Side chains at the interface of a minibinder and a DUF892 protein

The target is a DUF892 family protein from Hymenobacter, and the sequence used here may be one domain of it. Its site is mostly helical, with small, hydrophobic and acidic residues along the helices and a few more residues contributed by loops.

Target sequence: MADHSENLNDHLYATNLGLGSILSNDTFAHDPTTFIATIDGWLPMLQNADNAKLKAAAADLQQLKEYMRNGDKTQTGEMLQRLGEQASREASHIHTWAGDHLHNGIGDQLRHLGQILIMASGNLKVS

Starting minibinder, 83 residues: MTEEEKEEKLKFLKSRRESLKKILALFYKYLGEEGTENYEEFAKEYFKKYGAAIPEDFVNAYRNLVKQDIKNLERQIKELENQ

All the structures and outcomes described here are computed predictions, and none comes from an experiment. The binder meets the target with three helices and the loop between helices 2 and 3. Every change is made in the binder, and each mutant is built on and compared with the baseline, the best design so far.

The first mutant combines K49→I in helix 2 with I54→R in the loop. K49 only grazes target H11, while I54 rests against target L17. The result is expected to be a much weaker binder, so the starting design remains the baseline. The mutant cannot be placed reliably on the target. A charge beside hydrophobic target L17 is a plausible cause, though the two changes cannot be separated.

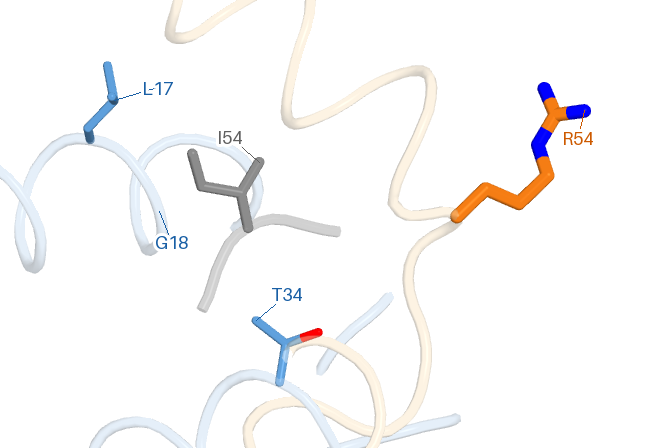
I54→R overlaid on the baseline pose near target L17, G18 and T34, with the old side chain gray, the new one orange and target residues blue. The close-ups each come from a single predicted structure, whose polar contacts are dashed; the text counts only contacts that most of the models share.

Next comes Y62→I in helix 3, where the tyrosine lies against target L17. This mutant is expected to be a much stronger binder and becomes the baseline. I62 touches target A14 and G18 as well as L17, and the binder shifts. Binder Y46 leaves target A14 to hydrogen bond with target H11, and binder I23 reaches target D10, while binder S15 and R16 let go of target E6 and N9, respectively. Alanine and glycine leave a shallow hollow on a helix, and a compact aliphatic side chain probably fills it better than a bulky ring.

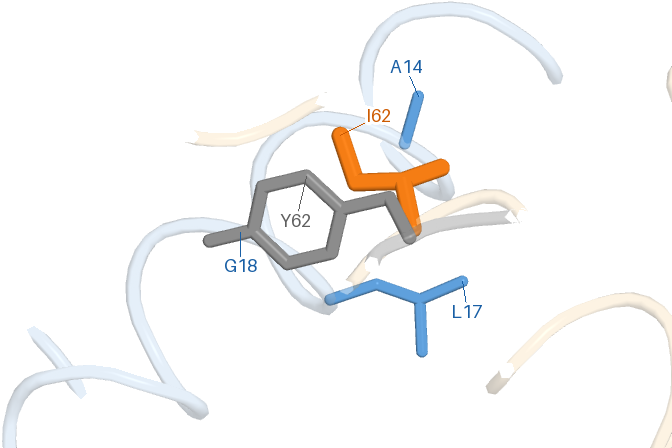
Y62→I with target A14, L17 and G18, the old binder overlaid on the new pose.

R16→L in helix 1 is paired with Y50→I in helix 2. In the baseline, R16 touches target N104, and Y50 lies against target N7 and D10. A much weaker binder is expected, and both changes are dropped. No dependable complex emerges. Each change puts a purely hydrophobic side chain beside polar target residues, so either could be responsible.

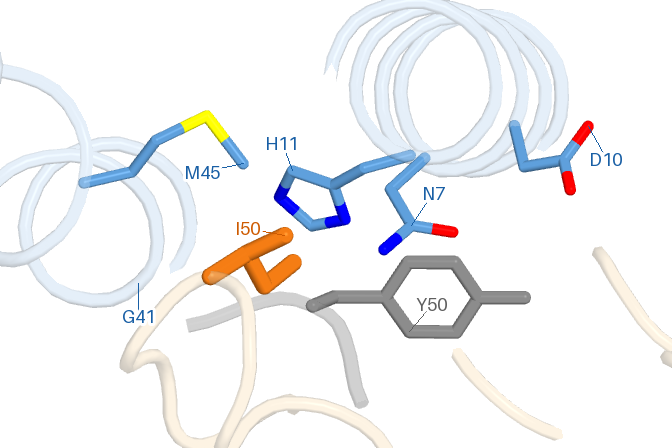
Y50→I overlaid on the baseline pose, with target N7, D10, H11, G41 and M45.

Another mutant joins I23→H in helix 1 to Y50→K. I23 contacts target D10 and Y13, and Y50 contacts target N7 and D10. This pair is expected to make a much weaker binder and is set aside. Its position on the target is uncertain. Lysine might seem a good partner for an aspartate, but any attraction may be outweighed by losing the tyrosine ring, the isoleucine's hydrophobic surface, or both.

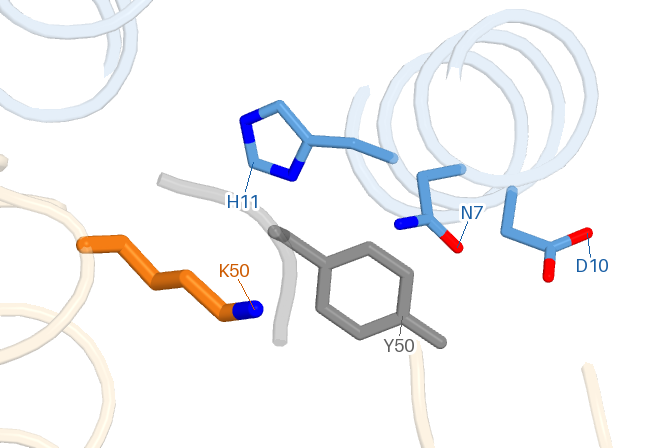
Y50→K overlaid on the baseline pose, with target N7, D10 and H11.

The single change R16→I replaces the arginine that touches target N104. The mutant is expected to be a much weaker binder, and the baseline stands. There is no trustworthy pose to inspect, but here the loss belongs to one position. A short, branched hydrocarbon probably cannot replace a long, charged side chain in these polar surroundings.

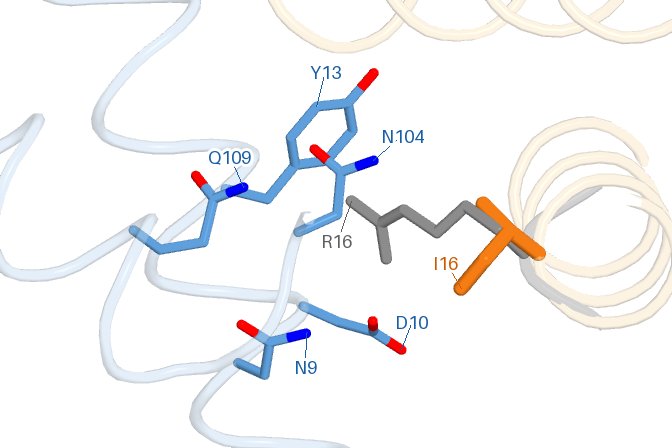
R16→I overlaid on the baseline pose, with target N9, D10, Y13, N104 and Q109.

In the binder's loop, A52→Y replaces a methyl group that sits against target H11. The expected result is a much weaker binder, so alanine stays. The prediction settles on no clear arrangement of the two chains. The likely reason is space, since a tyrosine ring needs far more room than alanine and could push the loop away.

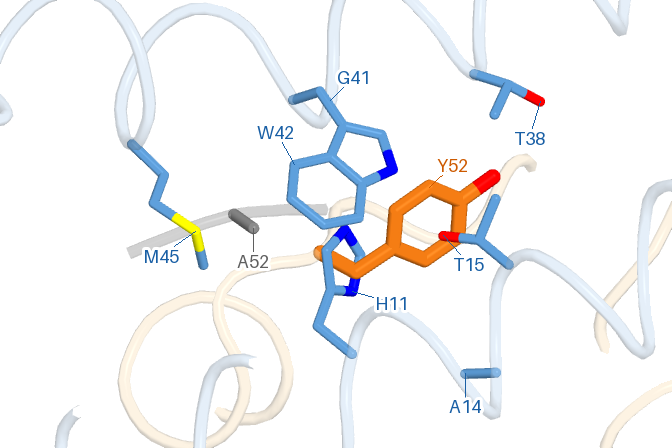
A52→Y overlaid on the baseline pose, with target H11, A14, T15, T38, G41, W42 and M45.

F12→H in helix 1 comes together with L65→Q in helix 3. F12 only brushes target H103, and L65 lies against target L17. This mutant is expected to be a stronger binder, and both changes enter the baseline. H12 makes fuller contact with target H103, Q65 keeps the contact with target L17, and binder Y50 gains a hydrogen bond to target D10. Polar side chains may suit these positions if they are partly exposed to water, but neither change can be credited alone.

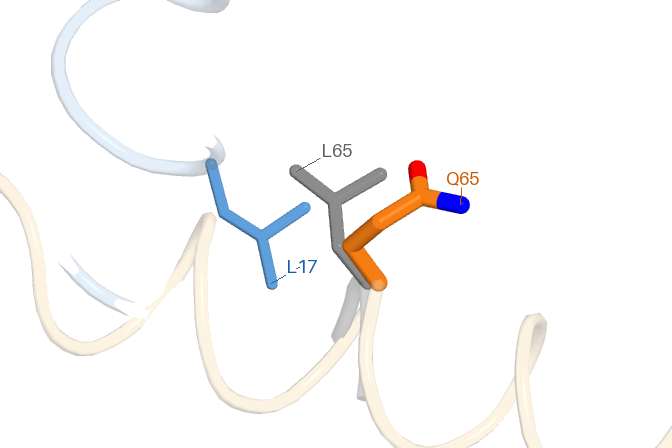
L65→Q beside target L17.

With R16→T, a small polar residue takes the place of the arginine next to target N104. It is expected to give a much weaker binder and is not kept. T16 only skims target H103. Binder Y50 loses its hydrogen bond to target D10, and binder V66 loses contact with target Y13. Polarity alone thus seems insufficient, which suggests that arginine's reach or charge matters.

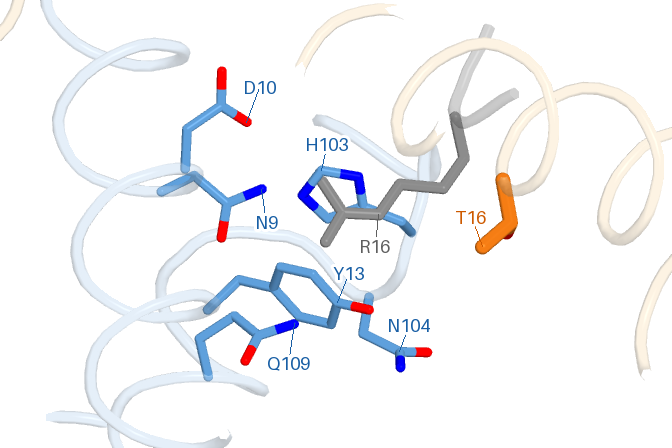
R16→T with target N9, D10, Y13, H103, N104 and Q109.

Now take K22→L in helix 1 with D69→P in helix 3. K22 forms a salt bridge with target E6, and D69 hydrogen bonds to target Y13. The mutant is expected to be a much weaker binder, leaving the baseline as it is. It has no reliable placement. Neither new side chain can make the old polar interaction, and proline tends to disrupt a helix, so several causes are plausible.

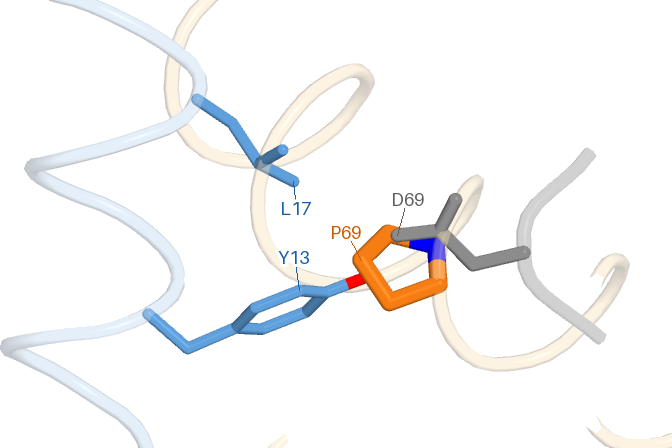
D69→P overlaid on the baseline pose, with target Y13 and L17.

D57→N and F58→Q alter neighbors in the loop. D57 hydrogen bonds to target T34, and F58 lies across target G18, L19, I22 and T34. This mutant is expected to be about as strong a binder as the baseline, which is retained. N57 has no lasting contact, and Q58 just reaches target S21. The binder shifts, giving up contacts at I23 and Y46, while its S15 hydrogen bonds to target E6 and its R16 touches target N9 and forms a salt bridge with target D10. These gains may offset the losses.

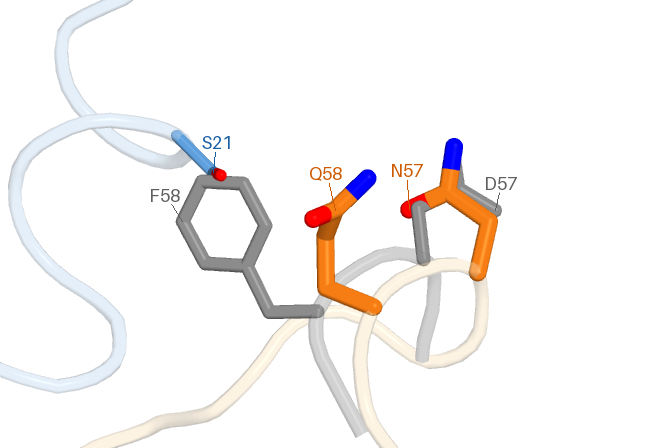
F58→Q and D57→N with target S21, the old binder overlaid on the new pose.

The next pair is S19→T in helix 1 and P55→L in the loop. S19 lightly touches target E6 and D10, while P55 sits against target T34, A37 and T38. A weaker binder is expected, and neither change is carried forward. The binder adopts a different pose, with T19 hydrogen bonded to target D10 and L55 against target S21 and I22. Proline may help shape the loop, though the pair does not isolate its role. New contacts do not necessarily make a better design.

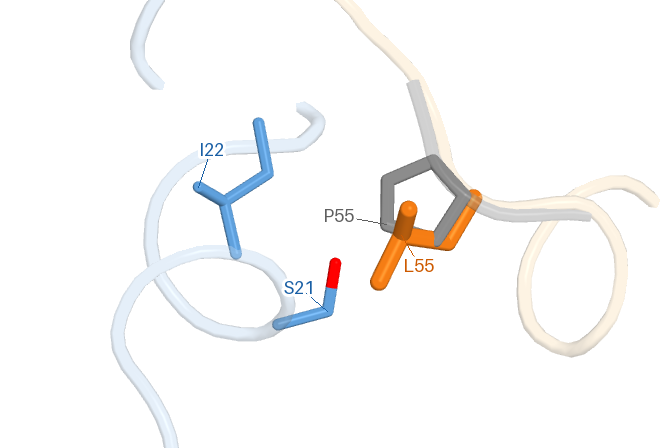
P55→L with target S21 and I22, the old binder overlaid on the new pose.

Y46→F in helix 2 is combined with D57→Y in the loop. Y46 touches and hydrogen bonds to target H11, and D57 hydrogen bonds to target T34. The mutant is expected to be a stronger binder and becomes the baseline. In a shifted pose, F46 rests on target A14, while Y57 has no steady partner. A few contacts elsewhere are lost, but binder H12 gains a hydrogen bond to the backbone of target H103, and binder R16 gains one to target N9. The benefit may come from this reseating of helix 1, and either change could drive it.

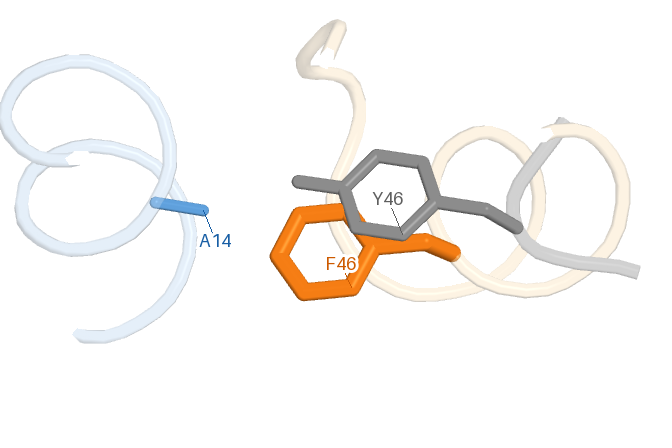
Y46→F with target A14, the old binder overlaid on the new pose.

R16→A and S19→A both lie in helix 1. R16 now forms salt bridges with target E6 and D10 and a hydrogen bond with target N9, whereas S19 only grazes the same acidic residues. This mutant is expected to be a much weaker binder and is discarded. A16 has no stable contact, and A19 scarcely reaches target D10. Given the single changes at position 16, losing the arginine is the likelier cause.

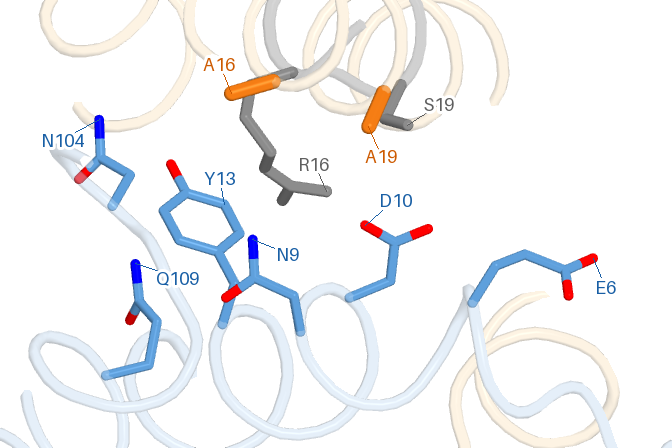
R16→A and S19→A with target E6, N9, D10, Y13, N104 and Q109.

In helix 3, V66→R replaces a valine that contacts target L17. The expectation is a much weaker binder, so valine remains. No convincing complex is predicted. A long, charged side chain probably fits poorly against the hydrophobic patch of target Y13, A14 and L17.

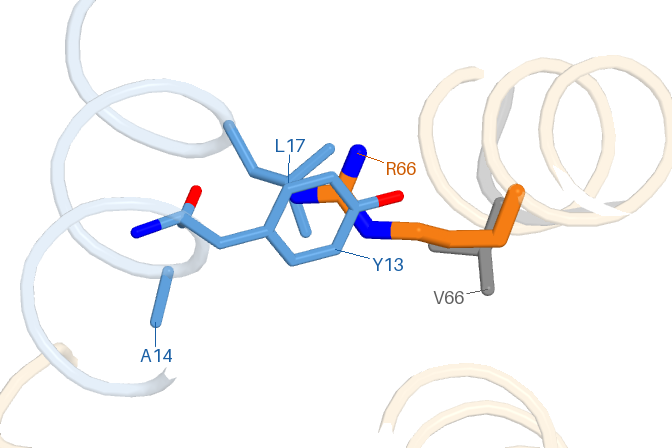
V66→R overlaid on the baseline pose, with target Y13, A14 and L17.

A52→V changes the loop alanine, which now rests on target A14. This mutant is expected to be a weaker binder, and the baseline holds. V52 touches target A14 and T15, and binder S19 and Y50 gain contacts. However, binder G51 loses its backbone hydrogen bond to target H11, and binder P55 and F58 lose target G18 and I22, respectively. The extra bulk seems to displace the loop, which fits the larger penalty for tyrosine.

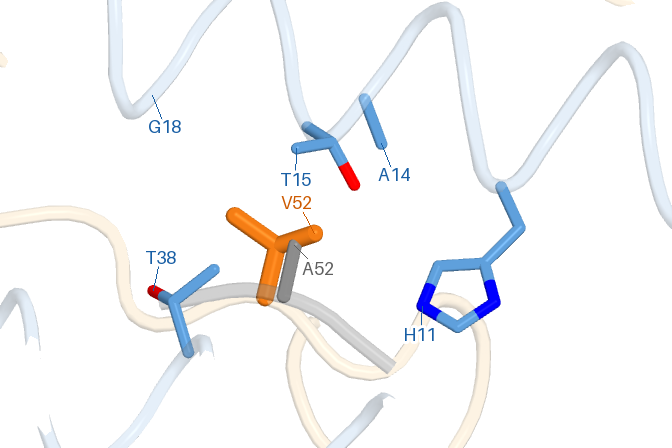
A52→V with target H11, A14, T15, G18 and T38.

A53→S in the loop is paired with Q76→Y in helix 3. A53 touches target T34 and hydrogen bonds through its backbone to target T38, while Q76 brushes target H103 and N104. A binder of about equal strength is expected, and the baseline is unchanged. S53 keeps both interactions, and Y76 settles against target H103. Serine is probably tolerated because it is small and the hydrogen bond needs only the backbone.

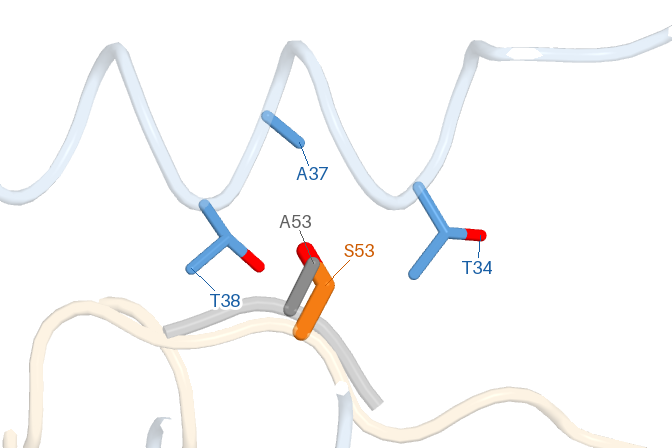
A53→S with target T34, A37 and T38.

The best design overall carries F12→H, Y46→F, D57→Y, Y62→I and L65→Q. It is expected to be a much stronger binder than the starting design, and its interface is predicted with confidence.

Final sequence: MTEEEKEEKLKHLKSRRESLKKILALFYKYLGEEGTENYEEFAKEFFKKYGAAIPEYFVNAIRNQVKQDIKNLERQIKELENQ

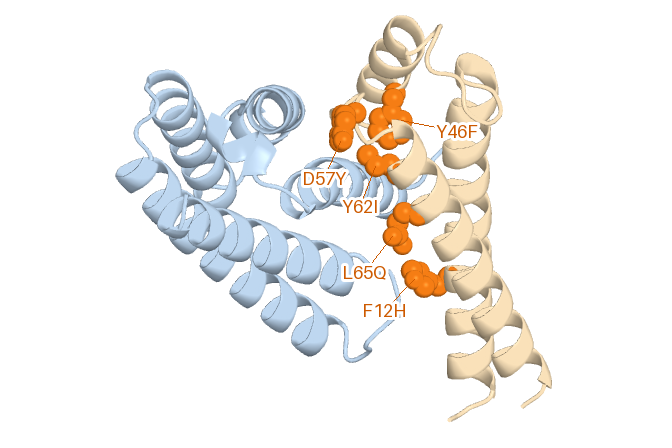
The whole final complex, with the target pale blue, the binder pale orange and the side chains that differ from the start as orange spheres.

Against this target, the predictions favor a hydrophobic center, with binder L20 and I23 on target Y13, binder F46 and A52 on target A14, and binder I62 and V66 on target L17. Isoleucine in place of tyrosine at position 62 is the clearest single gain. Beside this center, they favor a long, positive side chain at binder position 16, where arginine reaches target E6, N9 and D10. The best design also has binder H12 at target H103, binder Y50 at target D10, binder Q65 at target L17 and binder D69 hydrogen bonded to target Y13, although these positions are tested only in pairs.

In the binder's loop, the favored arrangement has a small residue at 52, backbone hydrogen bonds to target H11 and T38, and binder P55 and F58 lying near target I22. The predictions argue against shorter, uncharged residues at 16, added bulk at 52 and arginine at 66. With less certainty, because these changes come in pairs, they also disfavor arginine at 54, proline at 69 and loss of the ring at 50.